# Shaping a minibinder against the FHA domain-containing protein FhaB

Target, FhaB from Micrococcaceae: MKQQAHQLVVVEGPLKGTTLPLAASPILLGRAQEATLVLEDDYASGRHARLFPQGSRWFIEDLGSTNGTYLADQQLTRALPVELGVPVRIGKTVIELRA

Starting minibinder: QDEFNRYLARRLLALADKLAAGDLAAADALANLLAQLSPDSAAKVLRYFRRKLNGGSWEEFARAYNSRFRDVYGDEEEFEEFREELRAR

All structures and binding changes here are a model's predictions, not observations.

## The N-terminus and helix 2

The first step changed the binder's Q to D at position 1, in the opening loop. The starting design had no reliable pose, so Q1 had no known partner. The variant ranked below the baseline as a predicted binder. It lacked a reliable pose too, leaving the drop unexplained.

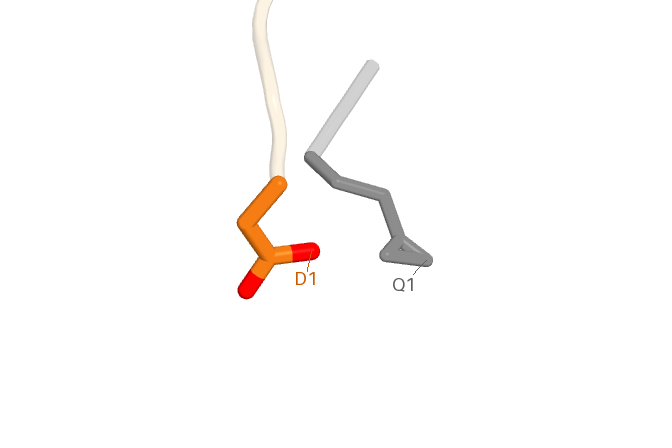
Q to D at position 1, with no target residue near enough to draw; close-ups show old side chains in gray, new ones in orange and target residues in blue. Dashes in these pictures mark polar contacts in a single prediction; the text follows the consensus of the predictions, so the two can differ.

Next came three mutations in helix 2, still without known contacts: N to H at position 32, L to I at 33 and Q to D at 36. The predicted consequence was weaker binding. No pose emerged to single out a cause.

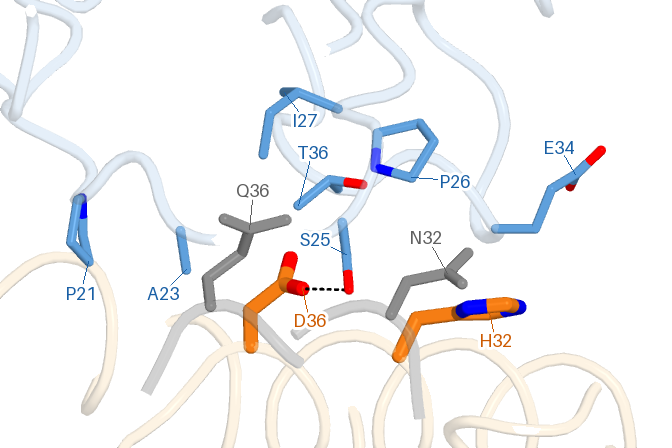
Q to D at position 36 and N to H at 32, with target P21, A23, S25, P26, I27, E34 and T36.

A to E at position 29 put an acid on the same unplaced helix. This lowered predicted affinity, and the pose remained uncertain.

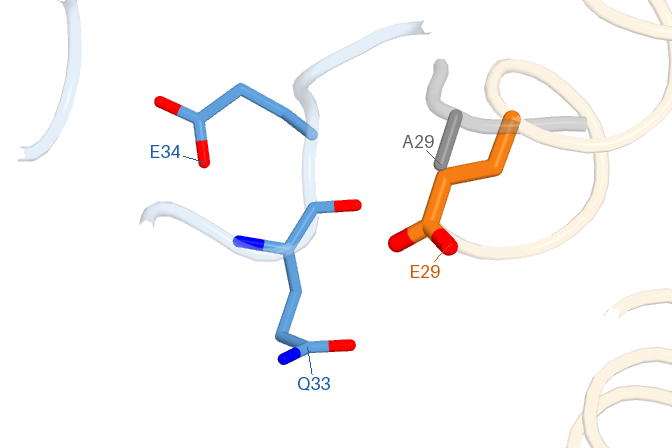
A to E at position 29, with target Q33 and E34.

The following step paired A to K at position 25 with Q to I at 36, neither yet having a defined partner. Affinity was expected to increase, and this became the baseline. The binder now had a credible pose: I36 packed against the target's L20, P21 and T36, while K25 grazed target Q33 and E34. Isoleucine plausibly suited that largely nonpolar patch, though neither mutation was tried alone.

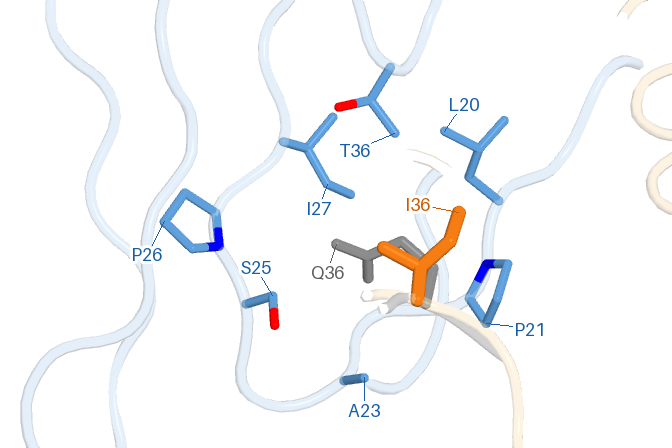
Q to I at position 36, with target L20, P21, A23, S25, P26, I27 and T36.

Helix 2 then took K to G at position 25, A to P at 26 and A to R at 35. K25 had brushed the target's Q33 and E34, A26 had brushed target Q33, and A35 had made a backbone hydrogen bond to target S25. Predicted binding deteriorated sharply, and the pose was lost. Adjacent glycine and proline may have disrupted the helix, but the arginine could also have contributed.

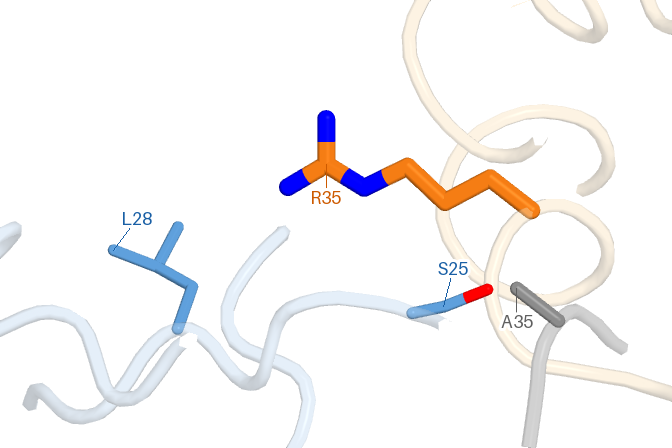
A to R at position 35, with the variant laid onto the earlier design's pose beside target S25 and L28.

Q to D at position 1 returned, alongside N to Q at 5 in helix 1 and D to I at 28 in helix 2. Q1 had lightly touched the target's Q7 and T19, N5 had no stable contact, and D28 had skimmed target E34. The model suggested enhanced binding, so all three were kept.

I28 now rested on target E34, and the binder's N32 gained packing on target T36. D1 only grazed target T19, and Q5 stayed unengaged. Removing an acid beside a glutamate is an appealing explanation, although this step did not isolate it.

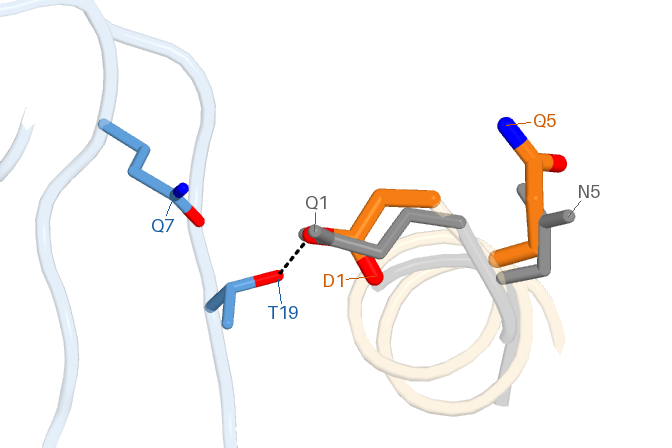
Q to D at position 1 and N to Q at 5, with target Q7 and T19.

## The target's strand around L20 and loop around E34

F to L at position 4 altered a helix 1 residue that packed on the target's T19, L20 and P21 and made a backbone hydrogen bond to T19. The variant fell below the baseline in predicted binding. L4 kept target L20 and P21 but lost both interactions with T19, suggesting that the broad ring covered this strand better.

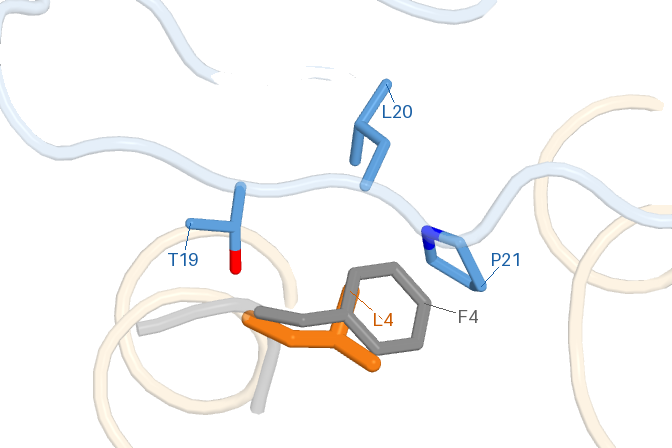
F to L at position 4, with target T19, L20 and P21.

L to S at position 33 replaced a helix 2 leucine that only just reached the target's T36. The computed result was much weaker binding, with no dependable pose. So light a contact hardly explains this; the leucine may have supported the binder's own core.

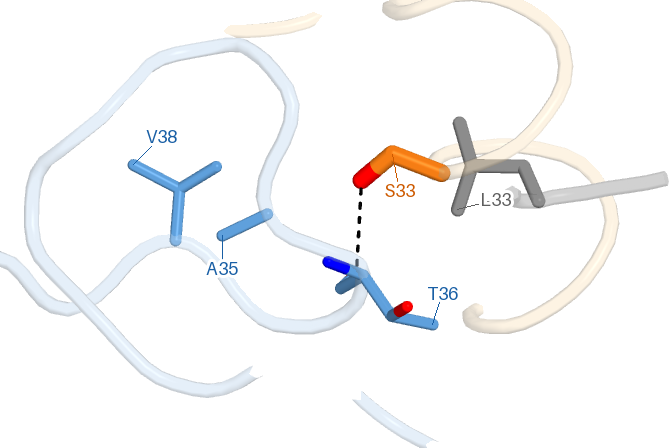
L to S at position 33, with target A35, T36 and V38.

K to E at position 25 reversed a charge at the edge of the target's Q33 and E34. Predicted affinity stayed about level, and the baseline kept its lysine. E25 sat near the like charge of target E34, while the binder's R10 gained a salt bridge to target E40. Those effects may have offset each other.

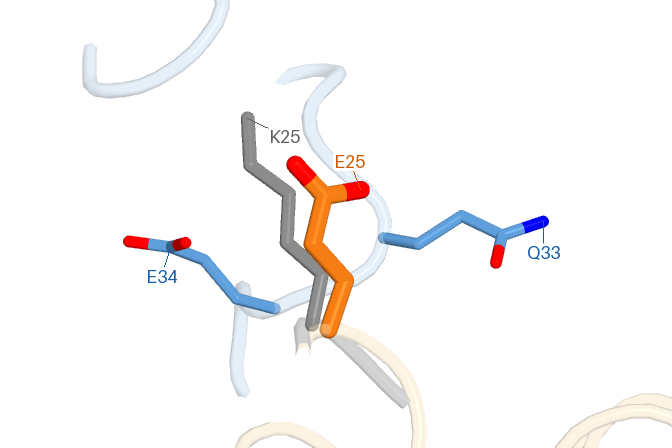
K to E at position 25, with target Q33 and E34.

The next step combined E to N at position 3, in helix 1, with N to E at 32. E3 had packed on the target's G17, while N32 had packed on target T36 and hydrogen-bonded to the backbone of target E34. Affinity was expected to fall steeply.

N3 kept its packing and added a hydrogen bond to the backbone of target G17. E32 lost its hydrogen bond and merely brushed target P26, E34 and T36. That makes position 32 the likelier cause: glutamate cannot donate a hydrogen bond as an amide can, and it brought another acid near E34.

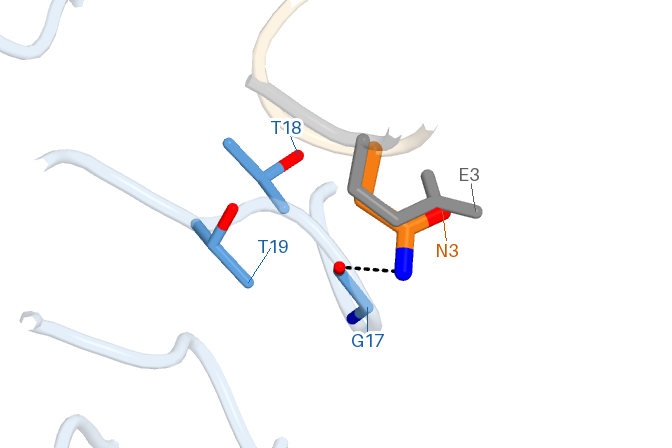
E to N at position 3, with target G17, T18 and T19.

A to G at position 29 removed a methyl group from a residue packed against the target's E34. Predicted binding improved, and this became the baseline. G29 made only light contact with target Q33, E34 and A35. The binder's R11 traded its hydrogen bond to the backbone of target Q33 for one to the side chain, while binder L15 lost its packing and K18 its hydrogen bond with that glutamine. Perhaps the extra room let the loop settle differently, which would also fit the earlier drop with the bulkier glutamate.

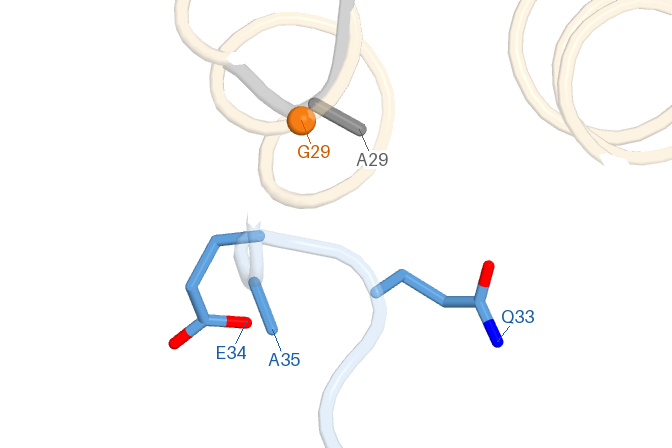
A to G at position 29, with target Q33, E34 and A35.

## Helix 1 and the supporting helices

F to L at position 49 changed a helix 3 residue with no lasting target contact. The model indicated greatly diminished binding. L49 also stayed off the target, yet the interface shifted. The binder's R11 lost its hydrogen bond to target Q33, and K25 lost packing on target E34. Binder L15 regained packing on that glutamine, and K18 swapped packing for a hydrogen bond to it. The phenylalanine may have braced the binding helices from behind.

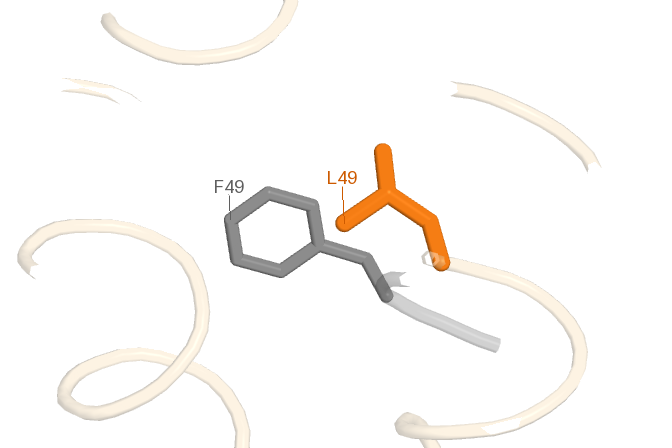
F to L at position 49, with no target residue near enough to draw.

K to R at position 18 exchanged a helix 1 lysine lying against the target's Q33. The variant ranked alongside the baseline as a predicted binder and was not adopted. R18 packed on the same residue, so either long, basic side chain seemed adequate.

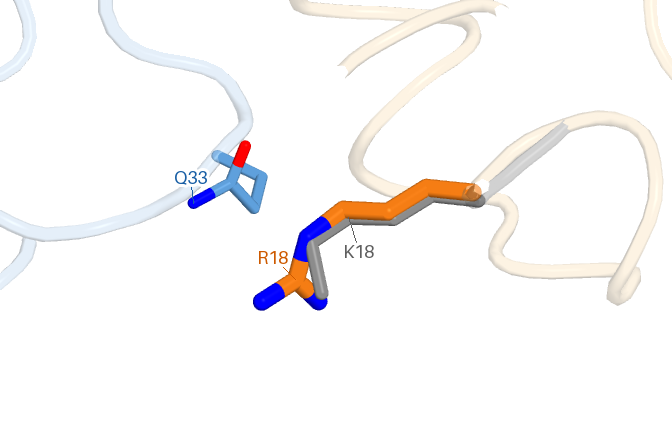
K to R at position 18, with target Q33.

F to I at position 4 then came with K to E at 18. F4 had covered the target's T19 to P21, and K18 had leaned on target Q33. The predicted consequence was far weaker binding. I4 retained packing on target T19 and P21 but lost L20 and the backbone hydrogen bond, while E18 held no consistent contact. Either loss could have mattered.

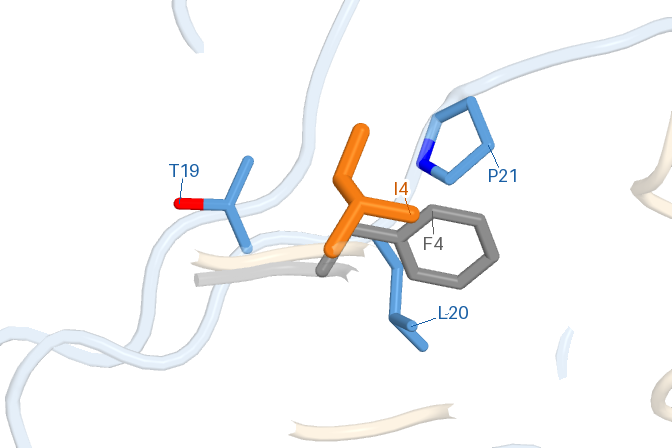
F to I at position 4, with target T19, L20 and P21.

Another step made D to N at position 23 in a loop, A to V at 31 in helix 2 and Y to F at 65 in helix 4. None of the old residues had steadily touched the target. Computed affinity remained near the baseline, which stayed in place. The replacements made no stable contacts either, as might be expected of mild changes outside the interface.

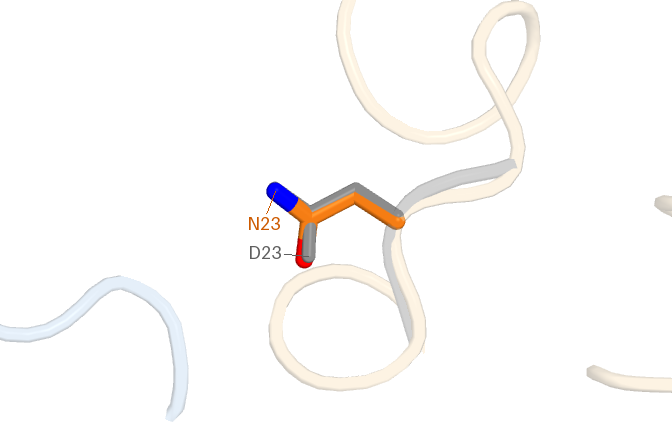
D to N at position 23, with no target residue near enough to draw.

## The ends of the binding helices

E to A at position 3 was paired with A to L at 35. E3 had rested on the target's G17, and A35 had bonded through its backbone to target S25. Affinity was expected to stay put, and neither mutation was kept. A3 just skimmed target G17 and T19, while L35 preserved the hydrogen bond. Neither original side chain appeared essential.

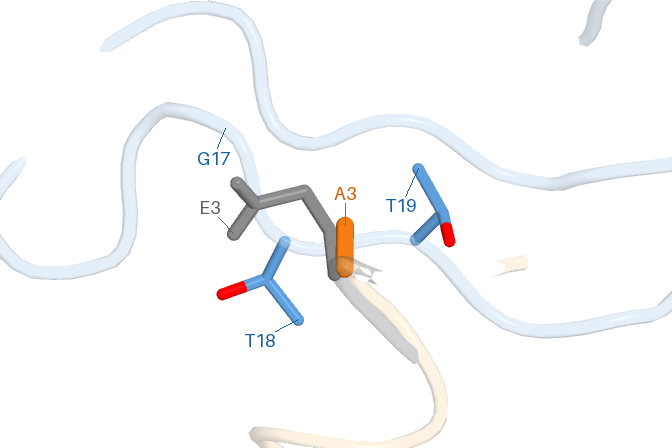
E to A at position 3, with target G17, T18 and T19.

F to I at position 4 was also tried with R to Q at 11 and I to R at 36. F4 had lain along the target's T19 to P21, and I36 against target L20, P21 and T36. R11 had hydrogen-bonded to target Q33 and packed on target V38. Predicted binding deteriorated severely, and no trustworthy pose remained. A charged arginine probably suited the nonpolar patch poorly, but three interface residues had changed together.

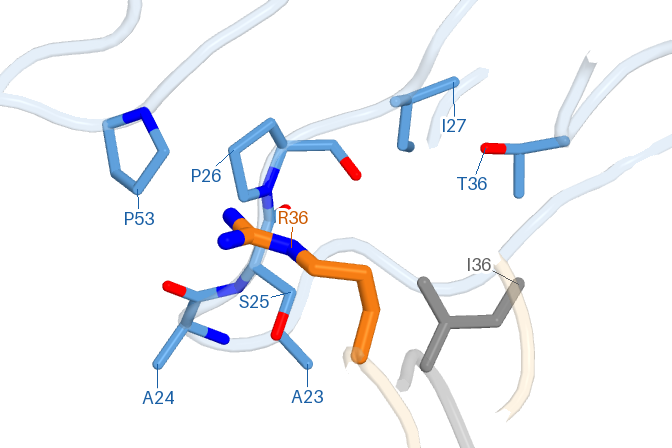
I to R at position 36, with the variant laid onto the earlier design's pose beside target A23, A24, S25, P26, I27, T36 and P53.

## What FhaB wants from a binder

The best design carried D1, Q5, K25, I28, G29 and I36. It had a confidently modelled interface and far better predicted binding than the start.

Its sequence was: DDEFQRYLARRLLALADKLAAGDLKAAIGLANLLAILSPDSAAKVLRYFRRKLNGGSWEEFARAYNSRFRDVYGDEEEFEEFREELRAR

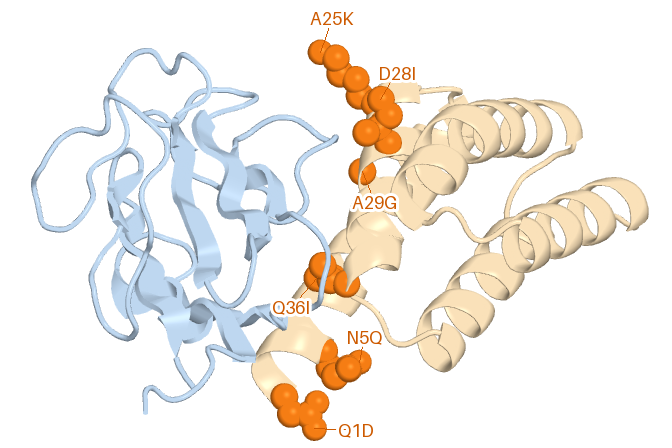
The final complex, with the target in pale blue, the binder in pale orange and side chains that differ from the start as orange spheres.

The predictions favored nonpolar coverage of the target's L20 and P21, supplied by the binder's aromatic F4 and aliphatic I36. Binder Y7, never mutated, packed on target T18, L20 and L37 and hydrogen-bonded to the backbone of target T36 and V38.

Along the target's Q33 to V38 loop, the favored design offered an amide at binder position 32, a nonpolar residue at 28, glycine at 29, arginine at 11 and a long, basic side chain at 18. Of these, only positions 29 and 18 were tested alone. Positions 3, 25 and 35 looked more tolerant.

The predictions argued against shrinking F4 or trimming the likely supports L33 and F49. More tentatively, they discouraged proline within helix 2, a charge at 36, and acids at 18, 28, 29 or 32, facing the target's Q33 and E34.